Substitutions in a nanobody directed at a DUF2141 domain protein

The target was a DUF2141 domain-containing protein from Caulobacteraceae, possibly a single domain of it, and the binder was a nanobody (VHH). All structures and effects on binding described here came from computation, not experiment. Both chains are numbered sequentially, without an antibody numbering scheme.

Target sequence: MLFLAAALLLLTTQAAPADSSVVVTFETGARTGSVMVALYDSEAAYNGGPAVARLAVPADGPVVARFDHLPAGDYAVKAFHDVNGDGRMNANPFGIPIEPYAFSNNAVGNMGPARWAAARFPVSGQTAQTISIR

Starting design: QVQLVESGGGLVQAGGSLRLSCAASGYISSIAVMGWYRQAPGKERELVAGIFLIFDNTYYADSVKGRFTISRDNAKNTVYLQMNSLKPEDTAVYYCAARSLRSPEYAYWGQGTQVTVSS

A model of the two together, with the target as the first chain:
């Protein structure tokens, strides 16, 4: 009786090309300060990990954040509008006004940011988001 | 109605560590800021640490910087205070507090948990 050895086939996946982009247009209430934008490439990153990219966009003109050279995949955006330009996000959070904030898909959250499932959007090629941050 | 429930207090020797937890429940969709206050006997309540839940921006009182860390678990609606290198002067009742986007002057408060640091 002949026993054939089963070969374990390991399947490897190639990294996706980093040729996608995201363009985020913000509709602001105030035209002072900057919109601070963070892009996340996974649920774990979105839920307390590092952003894959960050931008600050002045609010005195078109508020457009562009992220280039992205692998295809799911992404999410968190943003806040630093209306006063004071950079006080590390100040006493009980003693300052809360600045306007928003998430991709205009998602709404419970305690804290909108959940990943609501904020995530697929990116393949050129992808756009329009976010109201008032 | 928001409810905040603290846990993790107790008695610890100087130099030791404790981790406080604050679980939020109820109508939590409006909560954007959470933090920890403390009040020692005969003293004013003071802010110890705070966090903006949107971006995890943190604040610490000077007396606890480098020793205390505030963090959160968004999936559990819970905020933590990791307290390391505890000193007798850290002895206090610790209160969880939360602040609403829609009513920014109002804070929700937990019942408090005692932390006692012995020499």
């Amino acid at each position: 009786m002949l026993f054939l050895a089963a070969a374990l086939l390991l399947l490897t996946t190639q990294a996706a090309p980093a040729d996608s982009s995201v363009v985020v247009t913000f509709e602001t209430g105030a035209r002072t300060g900057s919109v601070m934008v963070a892009l996340y490439d996974s649920e774990a990153a979105y839920n307390g990990g590092p952003a894959v990219a960050r931008l600050a966009v002045p609010a005195d003109g078109p508020v457009v954040a562009r992220f280039d050279h992205l692998p295809a995949g799911d992404y999410a955006v968190k943003a806040f509008h630093d209306v006063n330009g004071d950079g006080r996000m590390n100040a006493n959070p009980f003693g300052i006004p809360i600045e306007p904030y928003a998430f991709s898909n205009n998602a709404v959250g419970n305690m804290g940011p909108a959940r990943w499932a609501a904020a995530r959007f697929p990116v393949s090629g050129q992808t756009a988001q329009t976010i109201s941050i008032r | 109605q928001v409810q905040l429930v603290e846990s993790g207090g107790g008695l610890v020797q100087a130099g030791g560590s404790l981790r406080l937890s604050c679980a939020a429940s109820g109508y939590i969709s409006s909560i954007a800021v959470m933090g920890w206050y403390r009040q020692a006997p005969g003293k004013e309540r003071e802010l110890v640490a705070g966090i903006f839940l949107i971006f995890d921006n943190t604040y610490y009182a000077d007396s606890v910087k480098g020793r205390f860390t505030i963090s959160r678990d968004n999936a559990k609606n819970t905020v933590y205070l990791q307290m390391n290198s505890l000193k007798p002067e850290d002895t206090a009742v610790y209160y969880c507090a939360a602040r609403s986007l829609r009513s920014p002057e109002y804070a929700y408060w937990g019942q408090g948990t005692q932390v006692t640091v012995s020499s």

The starting design sat mainly on two exposed target loops. Around the loop from M89 to I98 lay binder residues A32 and V33 of CDR1, F52, N57 and Y59 of CDR2, A97, R99 and L101 of CDR3, and Y37 and L47 of the framework. On the other loop, target M111 was surrounded by binder I28, I31, M34, L53 and N77. Binder I54 and F55 reached strands bearing target F80, Y101 and F103. Each variant was made from the working design, the best found up to that point, and compared with it.

(1) F52T/L101F changed two hydrophobic residues. Binder F52 had rested on target M89, P93 and I96, and binder L101 on target I98 and Y101. The pair was computed to be unfavorable. No reliable placement on the target emerged, so neither the smaller threonine nor the larger phenylalanine could be singled out.

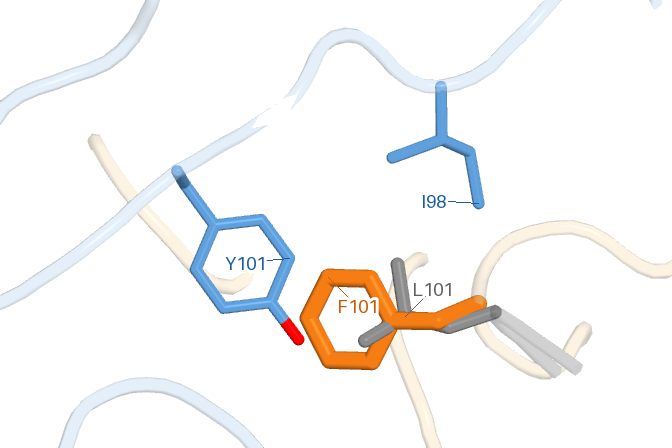
L101F, laid onto the earlier design's pose beside target I98 and Y101, with the old side chain gray, the new one orange and target residues blue. The close-ups each come from a single predicted structure, whose polar contacts are dashed; the text follows the consensus of the predictions, so the two can differ.

(2) In A32D/I54F/N57K/S100G, the outgoing I54 had fitted against target Y101, F103, G112 and P113. A32 had touched target I98, S100 had grazed it, and N57 had met M89. The computed effect was unfavorable, and the binding mode was uncertain. A carboxylate beside nonpolar I98, or a ring in the space used by isoleucine, may have been hard to accommodate.

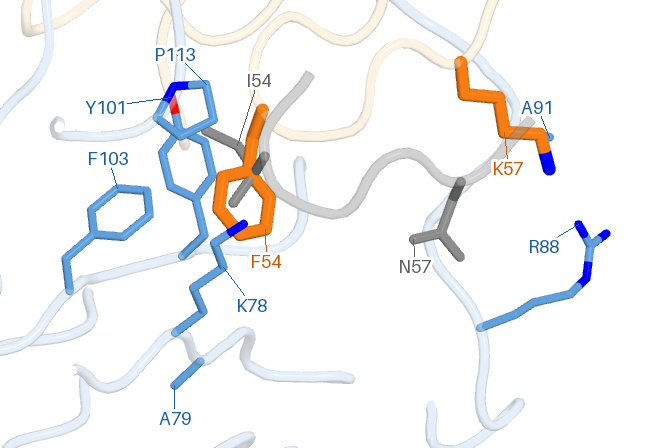
I54F and N57K near target A91, Y101, F103 and P113.

(3) V33L/I54Y/F55Y/Y59H altered much of the binding face. V33 had lain against target P93, F94 and I98, I54 against Y101 and its neighbors, F55 against K78 and F80, and Y59 along A91 to P93. This variant was computed to be unfavorable and had no dependable pose. Three side chains grew at once, which suggested crowding.

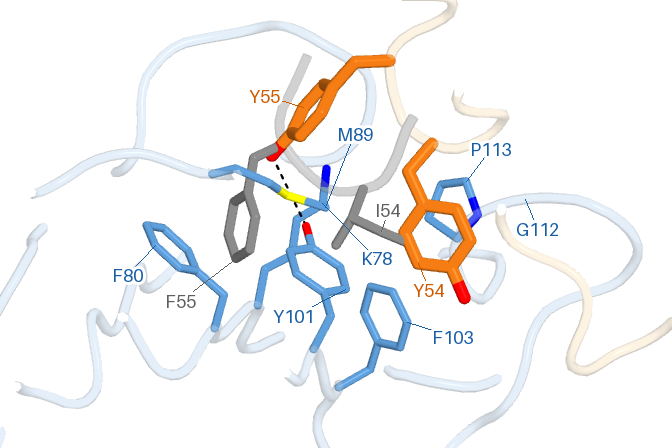
I54Y and F55Y with target K78, F80, Y101 and F103.

(4) F55M/Y59F replaced the ring that met target K78 and F80 with a flexible chain, and removed the hydroxyl from the tyrosine along target A91 to P93. The result was computed to be unfavorable, with no convincing complex. Both changes were chemically mild, and the earlier contacts did not reveal which mattered.

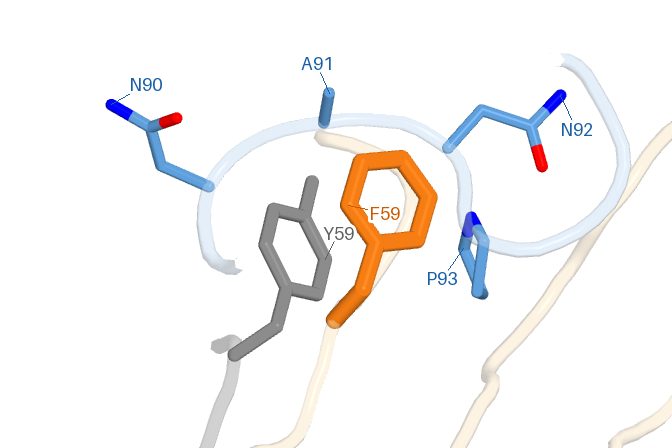
Y59F beside target N90, A91, N92 and P93.

(5) L53M/R99N involved both target loops. L53 had contacted target M111, while R99 had hydrogen-bonded to the backbone of P93 and I96 and lain against F94 and I98. Computation found the pair unfavorable and left its placement unresolved. Asparagine was probably too short to reproduce either arginine's bonds or its nonpolar contact.

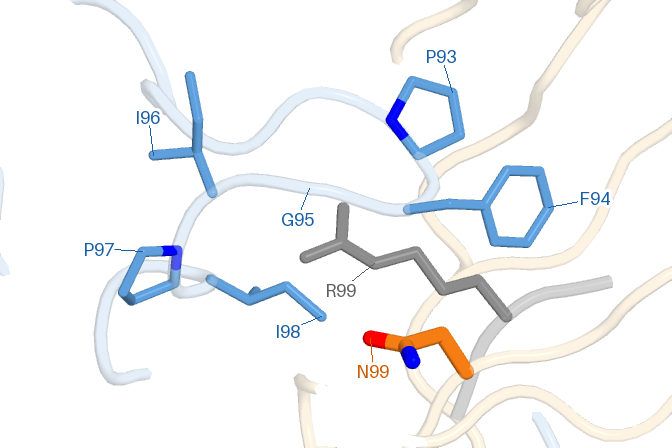
R99N next to the target loop from P93 to I98.

(6) G35N/R99S shortened the same arginine further and added a side chain where binder G35 had only brushed target F94. It was computed to be unfavorable, again without a trustworthy pose. Serine would offer little surface to target F94 and I98, although its effect was not separated from that of N35.

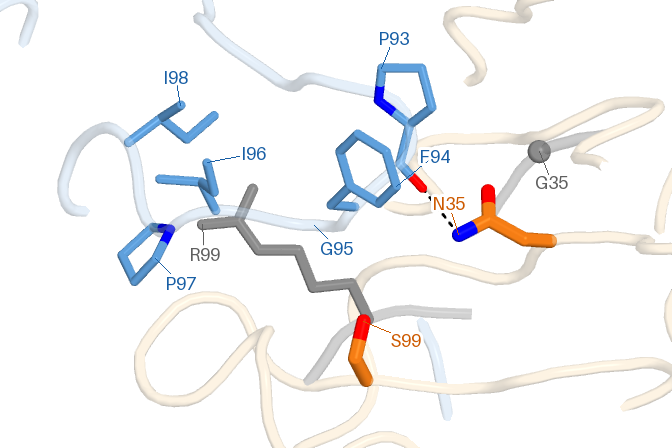
R99S and G35N facing target P93, F94, I96 and I98.

(7) V33W/F52Y/I54F/R99K enlarged three residues and exchanged one cation for another. V33, F52 and R99 had all engaged the target loop around P93, and I54 had lain by target Y101 and G112. The combination was computed to be unfavorable, and no pose was well supported. Tryptophan may have overfilled the valine site, and lysine lacks arginine's broad hydrogen-bonding group.

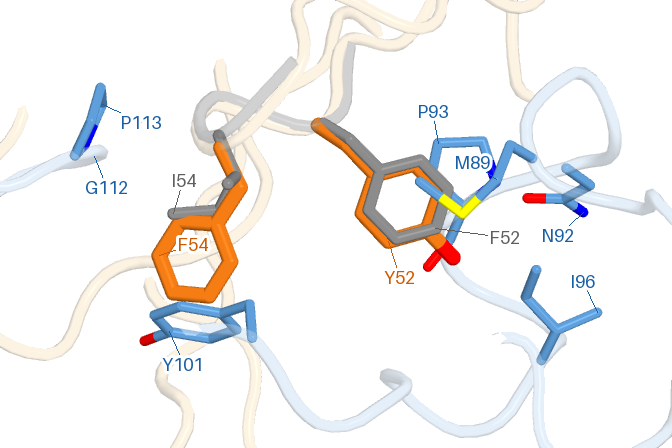
F52Y and I54F, overlaid on the earlier design's pose, near target M89, P93, I96 and Y101.

(8) F52N/N57R changed two CDR2 residues that had touched target M89, with F52 also covering P93 and I96. The pair was computed to be favorable and became the working design. N52 made no persistent contact, and R57 only skimmed M89. Elsewhere, framework R72 gained a hydrogen bond to the backbone of target M111, while I54 lost F103 and P113. The new side chains' contacts did not explain the gain, which may have come from a small resettling of CDR2.

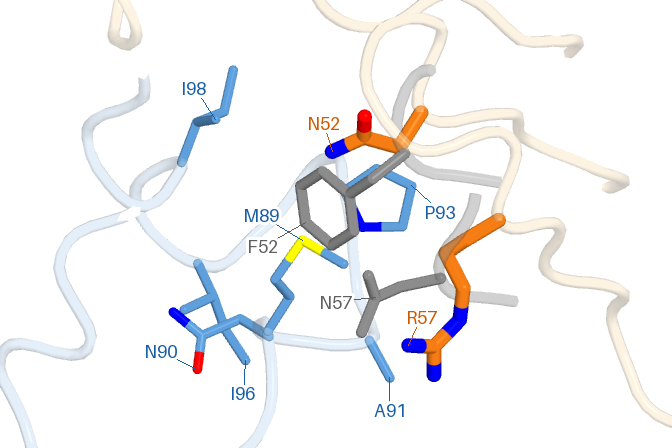
F52N and N57R beside target M89, A91, P93 and I96.

(9) I31N/L53R/I54V/F55E replaced four hydrophobic residues. L53 had pressed on target M111, which I31 touched lightly. I54 had met target Y101 and G112, and F55 now lay among F80, M89 and Y101. The outcome was computed to be strongly unfavorable, with no credible placement. Charges at positions 53 and 55 would probably have shed water without finding partners on these largely nonpolar surfaces.

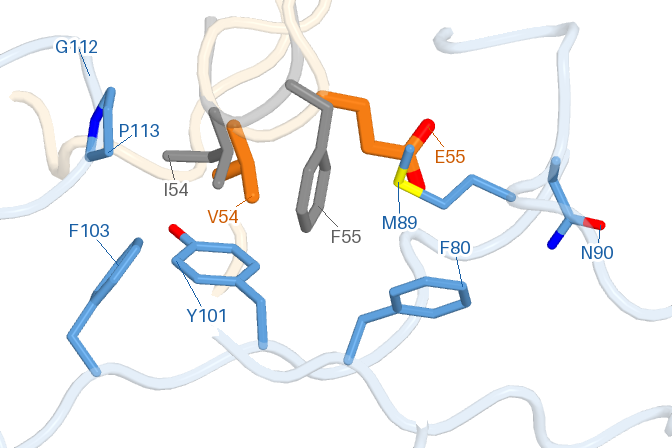
I54V and F55E, superimposed on the earlier design's pose, with target F80, M89, Y101 and G112.

(10) G50V/F55L/S100D took the ring away from target F80, M89 and Y101, and changed two small residues: G50, just touching target P93 and F94, and S100, just touching I98. It was computed to be markedly unfavorable, and the pose was undetermined. Leucine kept hydrophobicity but not a flat aromatic face. Added bulk at position 50 or charge at 100 could equally have been responsible.

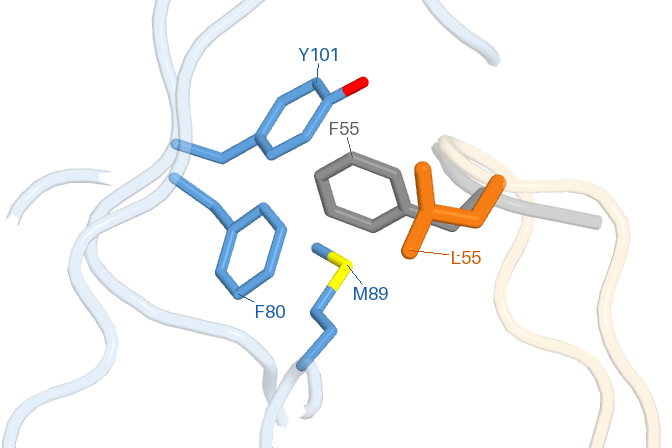
F55L among target F80, M89 and Y101.

(11) F55Y/R99H added a hydroxyl to that ring and replaced the arginine, which now bonded to the backbone of target P93, F94 and I96 and lay on F94 and I98. The computed result was unfavorable. The binder shifted, leaving Y55 on F80 alone and H99 on F94 alone. Binder V33, L47 and Y59 moved from target P93 or F94 to I96. Histidine apparently gave up the backbone bonds without supplying compensating surface.

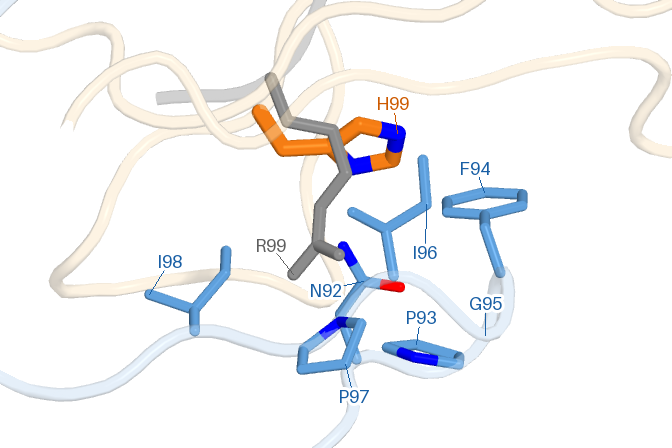
R99H against the target loop from N92 to I98.

(12) I28T/R99Y/Y106F replaced the same arginine, along with I28, which had rested on target N110 and M111, and Y106, which had no lasting contact. This variant was computed to be favorable and was carried forward. In a shifted pose, T28 hydrogen-bonded to target N110 while retaining M111, and Y99 spread over N92, P93, F94 and I98. Framework Y37 gained a bond to the F94 backbone, M34 lost M111, and F106 stayed clear of the target. Threonine plausibly suited a half-polar site, while tyrosine's broad ring may have offset the lost arginine bonds. Neither was tested alone.

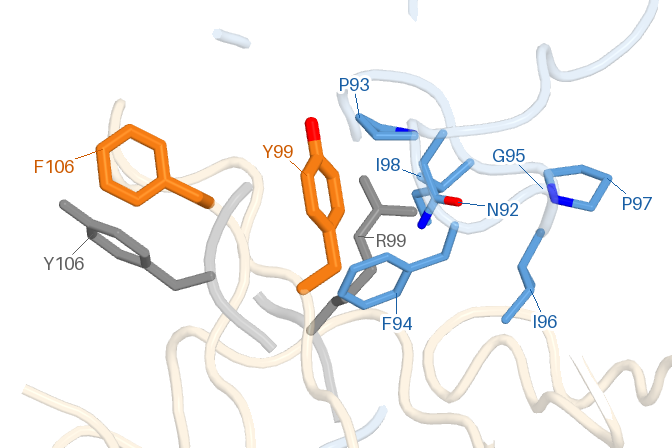
R99Y and Y106F with target N92, P93, F94 and I98.

(13) I31V/A97I/L101F/A107N changed the residue at target M111 (I31), two alanines at target F94, and the leucine at target I98 and E99. Its effect was computed to be about neutral, and the working design was kept. F101 extended to target P100, Y101 and R134, N107 added P93, and M34 regained M111, while V31 and I97 kept their predecessors' partners. A wider footprint thus brought no predicted gain, for reasons the contacts did not show.

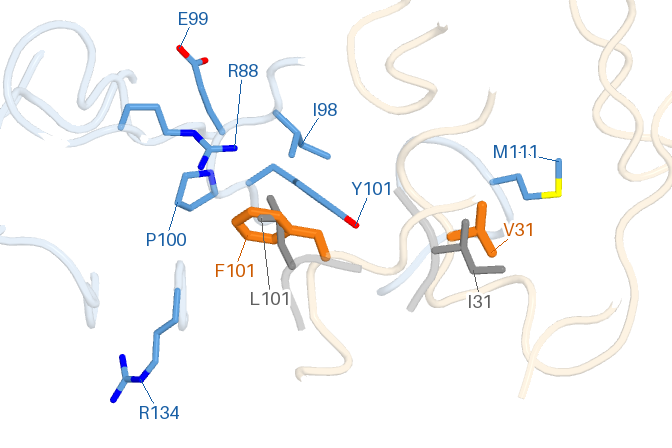
L101F and I31V near target I98, E99, Y101, M111 and R134.

(14) G35N/Y59E/L101M made one substitution in each CDR. G35 had grazed target I96, Y59 had covered I96 and P97, and L101 had met I98 and E99. The set was computed to be unfavorable. N35 and E59 made only glancing contacts around target A91 to G95, and M101 moved to P100 and Y101. Binder A24 gained M111, but V33 lost I96, Y99 lost P93, and N74 lost a bond to the M111 backbone. The hold on the P93 loop appeared to have loosened.

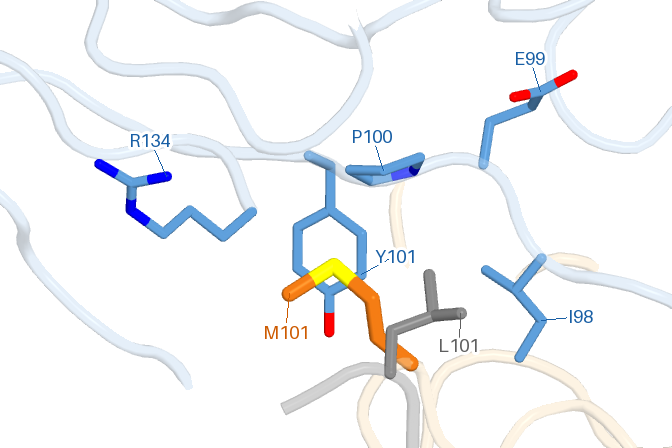
L101M beside target I98, E99, P100 and Y101.

(15) G35N/Y59E/L101M/P104R repeated those substitutions and also replaced CDR3 P104, which had no regular target contact. The variant was computed to be favorable and became the working design. R104 hydrogen-bonded to the backbone of R134, the target's terminal residue, and the pose shifted. N35 settled on target F94, E59 on N92 to F94, and M101 on I98 and Y101. Binder A24 and M34 gained M111, V33 traded I96 for P93, and Y37 lost F94. Comparison with variant 14 isolated P104R as the decisive change in this background. The new anchor, perhaps helped by the freedom of a loop without proline, probably seated the other three residues.

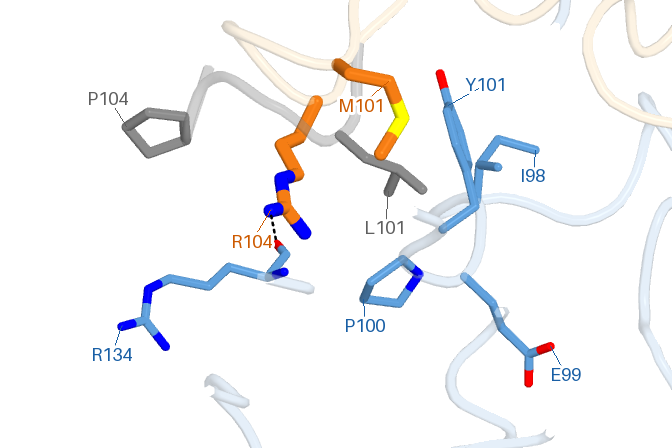
L101M and P104R with target I98, Y101 and R134.

(16) A32L/V33I/L53T/E59K enlarged A32, then on target Y101, and V33, on P93 and I98. It also shortened L53 at target M111 and reversed the charge of E59 along N92 to F94. The computed effect was strongly unfavorable, and no reliable pose remained. Crowding in CDR1 or poorer cover of M111 was plausible. The loop facing E59 had no charged side chain there, so no broken salt bridge was evident.

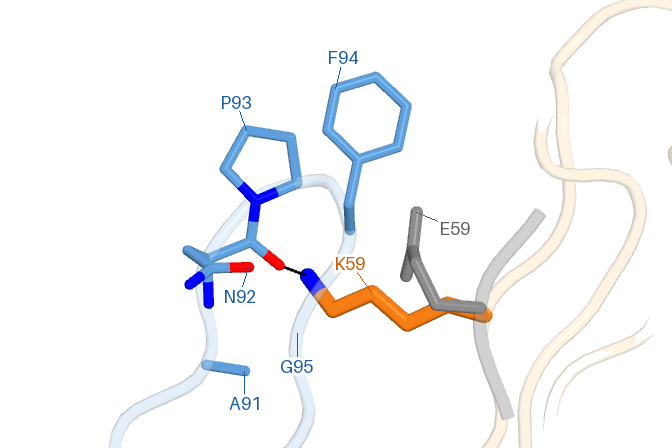
E59K beside target A91, N92, P93 and F94.

(17) A32W/G50V/E59V changed the alanine at target Y101, the glycine bordering P93 and F94, and the glutamate on N92 to F94. It was computed to be highly unfavorable. W32 reached target P97, E99 and Y101, but V50 merely brushed N92 and G95, and V59 lost steady contact. V33 came off target P93, M34 off M111, and N35 off F94. The added bulk may have propped the surfaces apart.

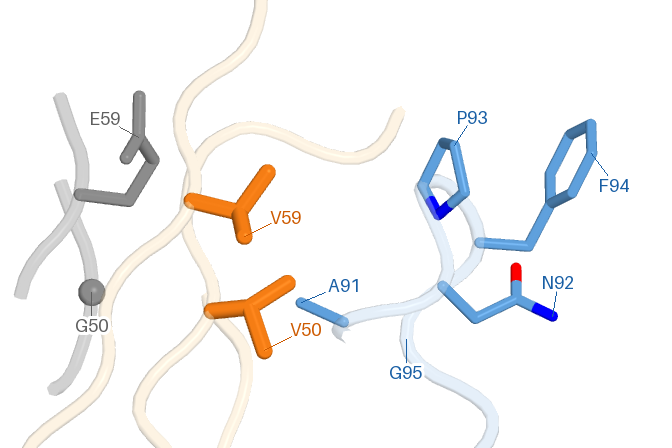
E59V and G50V near target N92, P93, F94 and G95.

The best design overall was variant 15, which carried I28T/G35N/F52N/N57R/Y59E/R99Y/L101M/P104R/Y106F. It was computed to be far more favorable than the start, and its interface was predicted with confidence.

Final design: QVQLVESGGGLVQAGGSLRLSCAASGYTSSIAVMNWYRQAPGKERELVAGINLIFDRTEYADSVKGRFTISRDNAKNTVYLQMNSLKPEDTAVYYCAAYSMRSREFAYWGQGTQVTVSS

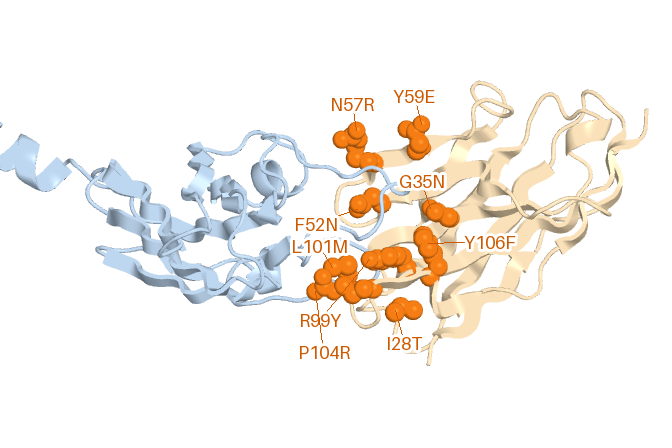
The whole final complex, with the target pale blue, the binder pale orange and side chains differing from the start as orange spheres.

For this target, the predictions favored nonpolar cover bordered by hydrogen bonds, mostly to backbone. Target M111 was enclosed by binder A24, M34 and L53, with T28 and N77 bonding to target N110 and R72 to the M111 backbone. Target Y101 took compact A32, aliphatic I54 and M101, and aromatic F55. Along the other loop, V33, N35, L47 and E59 met target P93 or F94, while Y99 and F106 covered I96. Y99 also lay on I98 and bonded to its backbone, N52 bonded to the A91 backbone, and the long arginine at 104 reached the R134 backbone.

The predictions went against larger residues at binder positions 32, 33 and 50, rings at 54, charged or polar replacements for L53, any tested replacement of F55, and short polar residues at 99. Because these substitutions came in groups, each warning remained an inference. Overall, the predictions favored keeping the small and hydrophobic residues that let the loops sit close, and adding polar anchors at the rim.